Substitutions in a minibinder against a DUF6894 protein

The target is a DUF6894 domain-containing protein from Alphaproteobacteria.

Target sequence: MAQYFLHVHNGTGFTRDEEGQDFADLTAARIGAIDGIRSILSEEVRSGALDLAGQVEVTDAAGHIALTLPFEEAVEIHRRSTTIEESL

Starting binder sequence: QNEIYYVLVDKKTGEVLKALRAKTGEEVVLPDVLGLDPSETARMFRQIAIFFGDPSKATWTNLNGNKFKIEMTPSKDKDEFNVVIEKLQ

All structures and binding effects described here are computed predictions, not measurements.

The first mutant changes binder leucine 36 to glycine and threonine 59 to lysine, and predicted affinity falls sharply. In its loop, Gly36 no longer reaches target Thr12. In strand 3, Lys59 loses threonine's hydrogen bonds to target Glu18 and the Arg16 backbone, although binder Trp60 takes over the latter. Either substitution could be responsible, and the starting design remains the incumbent.

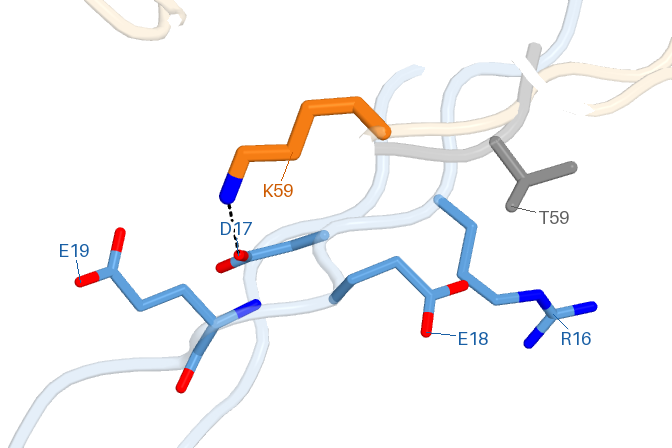
Threonine 59 to lysine near target Arg16 and Glu18, with the old side chain gray, the new one orange and target residues blue. Each close-up shows one of several predicted models, with close polar atoms joined by dashes; only those that persist from model to model count as bonds in the text.

The glutamate 40 to asparagine mutant gains predicted affinity and becomes the incumbent. This helix 2 position still rests against target Thr12, which now also meets binder Arg43, Met44 and Gln47 while losing binder Leu63. Removing the charge may let the helix settle against this target loop.

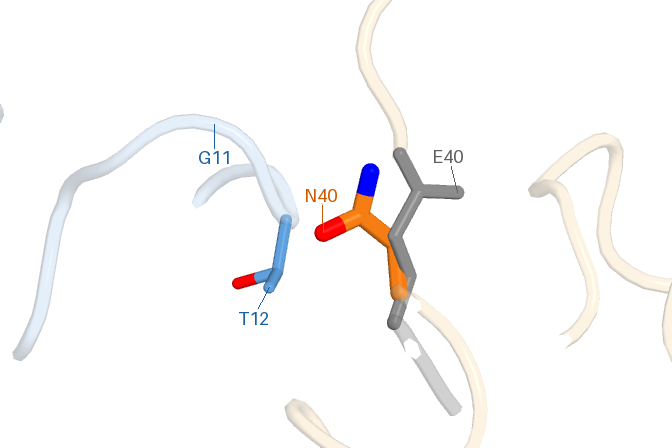
Glutamate 40 to asparagine beside target Gly11 and Thr12.

With isoleucine 50 changed to arginine, the binder is expected to bind less tightly than the incumbent. In helix 2, isoleucine lies against target Gly36, Ser39 and Ile40, whereas arginine hydrogen-bonds to Ser39 and forms a salt bridge with target Glu43. These polar contacts apparently cannot replace the packing, and isoleucine stays.

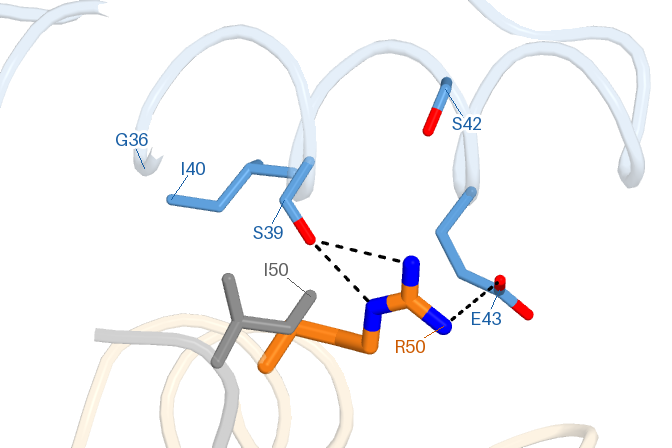
Isoleucine 50 to arginine near target Ser39, Ile40 and Glu43.

Engineered into the incumbent, arginine 43 to serine greatly loosens predicted binding and is discarded. From helix 2, arginine forms salt bridges with target Glu44 and Asp51 and hydrogen-bonds to the Asp51 backbone. Serine makes no lasting contact, suggesting that this acidic patch calls for a long, positively charged side chain.

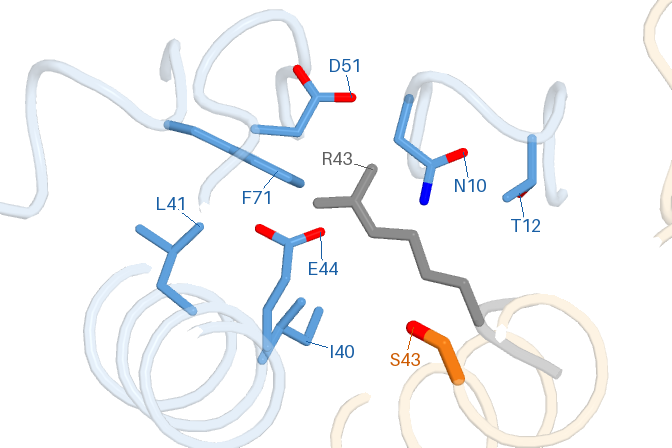
Arginine 43 to serine with target Thr12, Glu44 and Asp51.

For leucine 36 to asparagine, computed affinity is essentially flat, and the incumbent stands. The loop residue loses its contact with target Thr12, which therefore seems dispensable.

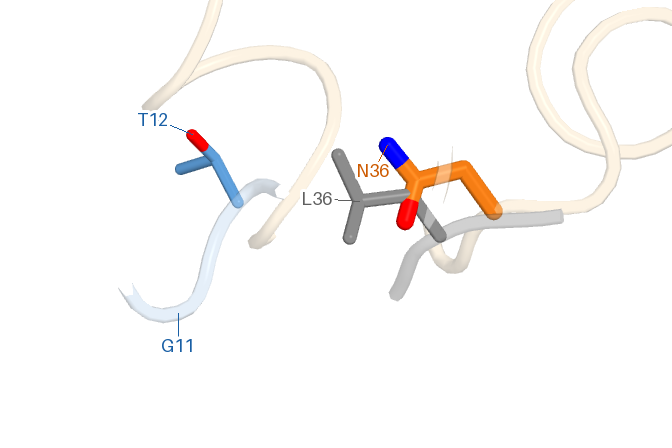
Leucine 36 to asparagine near target Gly11 and Thr12.

The alanine 58 to valine mutant gains modelled affinity and is carried forward. Alanine in strand 3 only grazes the target, whereas valine packs against target Thr15. Its branched side chain suits a strand and probably fills spare room. Elsewhere, among other shifts, binder Phe52 gains contact with target Val8.

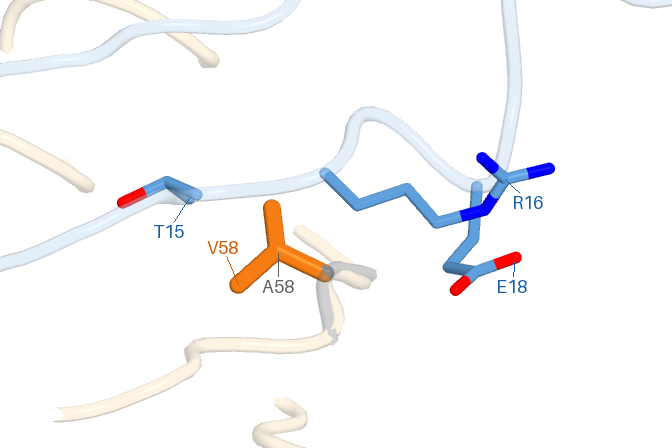
Alanine 58 to valine beside target Thr15, Arg16 and Glu18.

A mutant combining phenylalanine 52 to glutamine with tryptophan 60 to histidine is predicted to bind about as tightly as the incumbent. Gln52 in helix 2 keeps contact with target Asp17 but loses Val8 and Thr15, while His60 in strand 3 adds a hydrogen bond to target Thr15. Loss and gain may cancel, and neither substitution is kept.

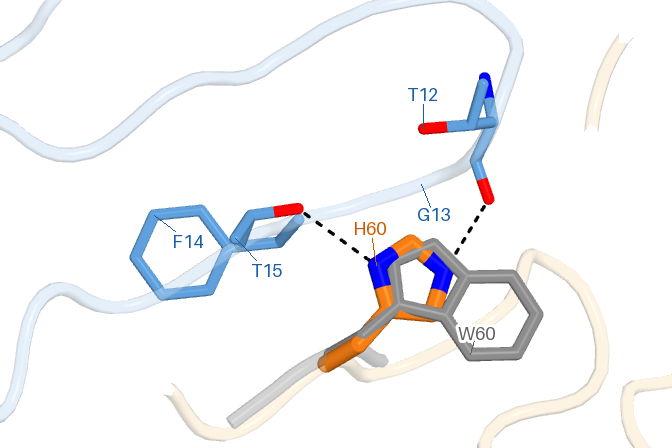
Tryptophan 60 to histidine alongside target Thr12 through Thr15.

Introduced into the incumbent, lysine 12 to arginine preserves predicted binding and is not retained. Neither side chain at this binder loop position makes sustained contact with the target.

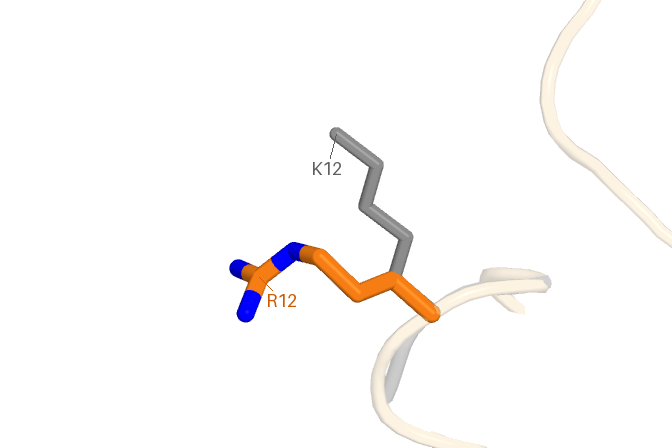
Binder lysine 12 to arginine, with no target residue close enough to draw.

With isoleucine 50 changed to leucine, expected affinity stays level. Leucine still meets target Ile40 and Glu43, though not Ser39, so another aliphatic side chain appears to serve where arginine did not. The incumbent keeps isoleucine.

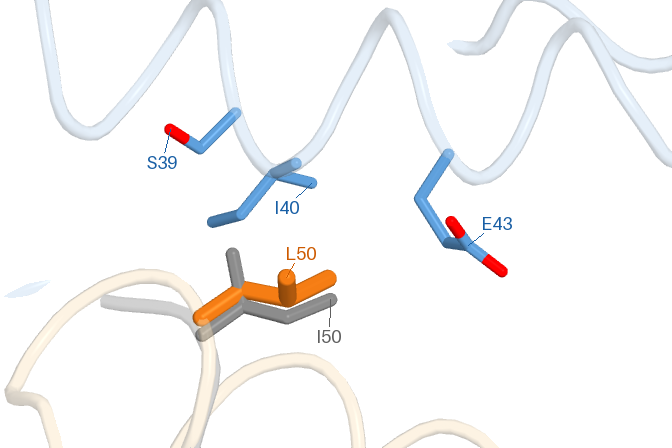
Isoleucine 50 to leucine near target Ser39, Ile40 and Glu43.

The mutant pairing leucine 36 to isoleucine with leucine 63 to lysine keeps its predicted affinity. Position 36 only brushes target Thr12 either way, while Lys63, also in a loop, exchanges packing against Thr12 for a glancing contact with target Gly11. Both positions seem peripheral, and the incumbent is unchanged.

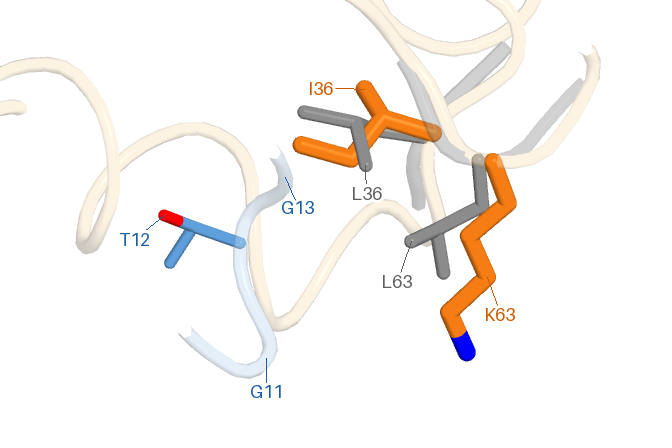
Leucine 63 to lysine and leucine 36 to isoleucine around target Gly11 through Gly13.

With phenylalanine 51 changed to leucine and threonine 61 to glutamate, the binder is modelled to bind about as tightly as the incumbent. From helix 2, Phe51 occupies a hydrophobic pocket of target Leu6, Val8, Gly36, Ile40 and Val56, and leucine falls short of Leu6 and Val56. In strand 3, Glu61 keeps the backbone hydrogen bond to target Phe14 and adds packing against it, possibly compensating. Neither is adopted.

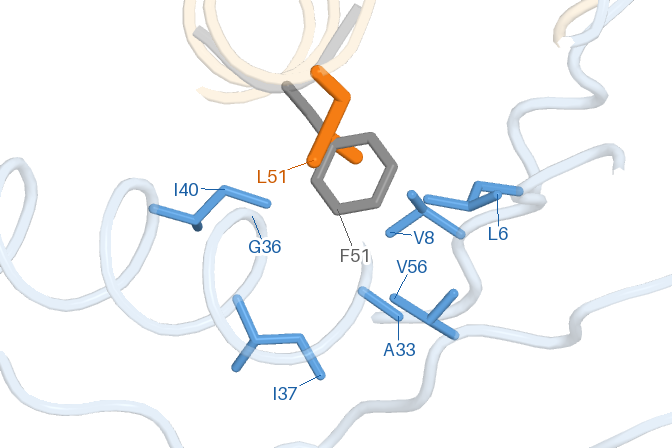
Phenylalanine 51 to leucine among target Leu6, Val8, Ile40 and Val56.

Built into the incumbent together, glutamine 47 to methionine and serine 56 to glutamate tighten predicted binding, and both are carried forward. Met47 in helix 2 gives up a hydrogen bond to target Asn10 but extends its packing from target Ile40 to Val8 and Thr15, a surface suited to a flexible, nonpolar chain. Position 56 in strand 3 scarcely meets target Glu19 before or after. Methionine is thus the likelier contributor, although no mutant separates the two.

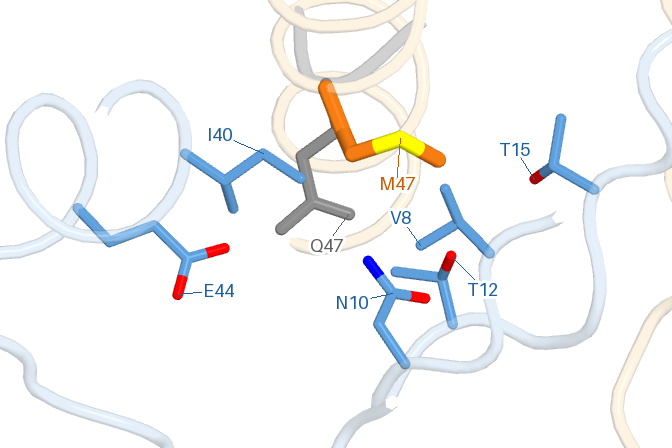
Glutamine 47 to methionine with target Val8, Asn10, Thr15 and Ile40.

For phenylalanine 51 to threonine with threonine 59 to asparagine, computed affinity drops steeply, and the incumbent stands. Binder Thr51 reaches only Ile40 in the target pocket, whereas binder Asn59 preserves the hydrogen bonds to target Arg16 and Glu18. The vacated pocket is the more plausible cause, though it is not tested alone.

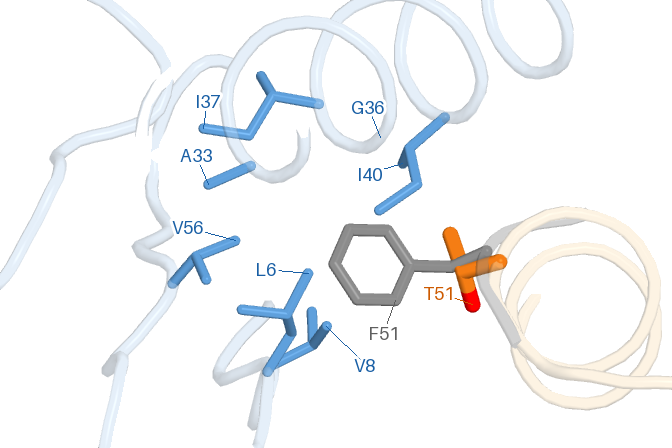
Phenylalanine 51 to threonine among target Leu6, Val8, Ile40 and Val56.

The mutant carrying tryptophan 60 to glutamine and threonine 61 to glutamate loses predicted affinity and is set aside. Both positions keep their hydrogen bonds to the target backbone, but Gln60 lacks the ring's packing against target Thr12, and Glu61 adds none against target Phe14 this time. Binder Arg46 also loses its salt bridge to target Glu43, so the cost may be shared.

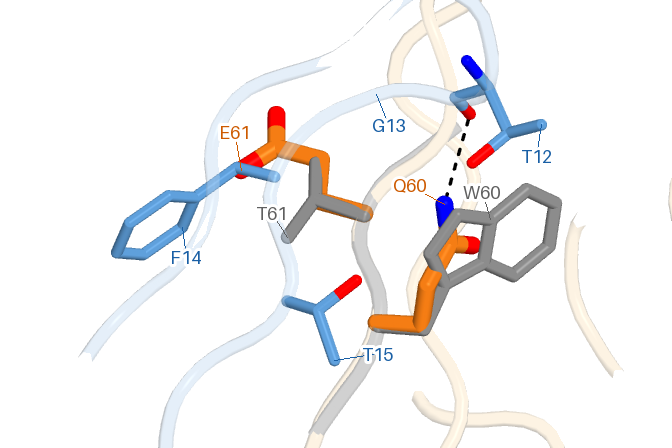
Tryptophan 60 to glutamine and threonine 61 to glutamate alongside target Thr12 through Thr15.

With methionine 44 changed to phenylalanine and phenylalanine 51 to leucine, the binder is expected to bind far less tightly than the incumbent, which is retained. Phe44 in helix 2 touches target Thr12 as methionine did, while Leu51 again misses target Leu6 and Val56. Binder Arg43 parts from target Thr12, and binder Arg46 from target Glu43. Since Leu51 was tolerated in another setting, the bulkier Phe44 or the combination may be disturbing the helix.

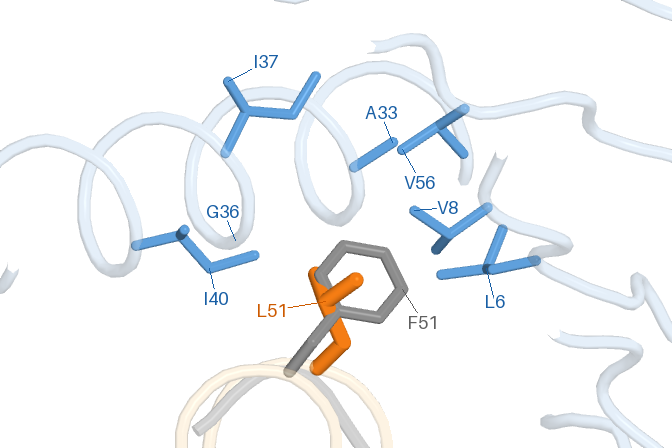
Phenylalanine 51 to leucine with target Leu6, Val8, Gly36 and Val56.

Engineered into the incumbent, arginine 46 to proline and asparagine 62 to serine greatly weaken modelled binding and are dropped. Proline removes the salt bridge to target Glu43 and, lacking a backbone amide hydrogen, may distort helix 2. Position 62 in strand 3 stays at the fringe of the interface, though its share cannot be separated.

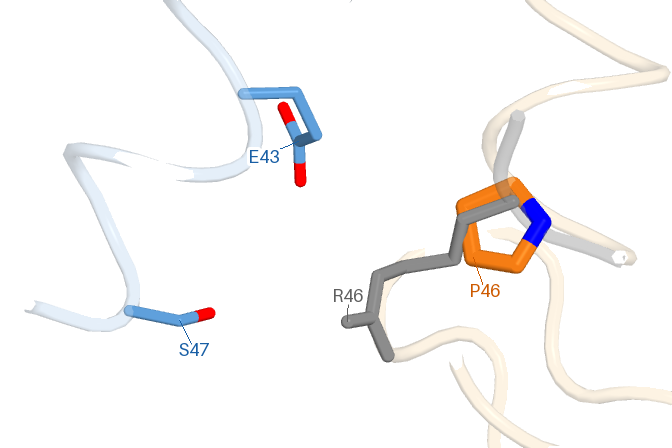
Arginine 46 to proline near target Glu43 and Ser47.

For lysine 57 to arginine, predicted affinity is about level, and lysine stays. Lysine in strand 3 only skims the target, whereas arginine makes a backbone hydrogen bond with target Glu18 and lies against Glu19. The contacts do not explain why no gain follows.

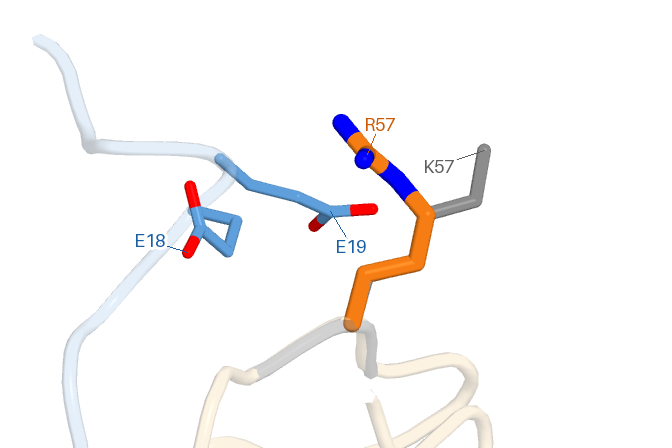
Lysine 57 to arginine beside target Glu18 and Glu19.

The mutant joining threonine 61 to serine with asparagine 62 to glutamate suffers a large loss of predicted affinity and is not kept. The backbone hydrogen bond with target Phe14 moves from binder position 61 to 62, hinting that the strand pairing has slipped. Binder Met47 also loses target Thr15, and binder Arg46 its salt bridge. Neither substitution can be singled out.

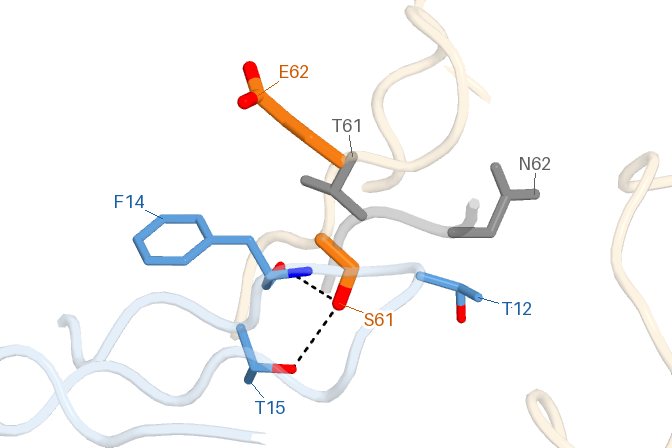
Threonine 61 to serine and asparagine 62 to glutamate near target Thr12, Phe14 and Thr15.

The best design overall combines glutamate 40 to asparagine, glutamine 47 to methionine, serine 56 to glutamate and alanine 58 to valine, and is predicted to bind far more tightly than the starting binder.

Final binder sequence: QNEIYYVLVDKKTGEVLKALRAKTGEEVVLPDVLGLDPSNTARMFRMIAIFFGDPEKVTWTNLNGNKFKIEMTPSKDKDEFNVVIEKLQ

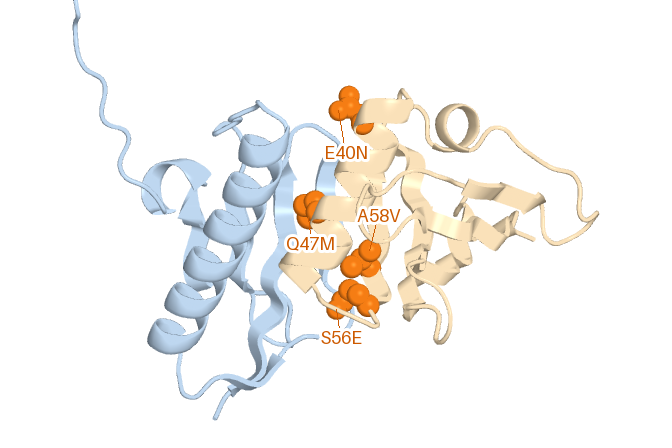
The final complex, with the target pale blue, the binder pale orange and side chains that differ from the start as orange spheres.

Against this target, the predictions favor a binder that engages through both helix 2 and strand 3. On the helix they favor a nonpolar face, with Phe51 in the target pocket, methionine at 47 and isoleucine or leucine at 50. Beside that face they favor Arg43 opposite target Glu44 and Asp51, probably Arg46 opposite target Glu43, and asparagine over glutamate at 40. On the strand they favor valine at 58, a ring at 60 against target Thr12, and residues such as threonine at 59 and 61 that maintain backbone pairing with target Arg16 and Phe14. Binder positions 12, 36, 57 and 63 appear to allow some variation. The predictions disfavor a short, uncharged residue at 43 and arginine at 50. On the weaker evidence of paired substitutions, they also disfavor a small polar residue at 51, added bulk at 44, proline within the helix and changes that disturb the strand pairing.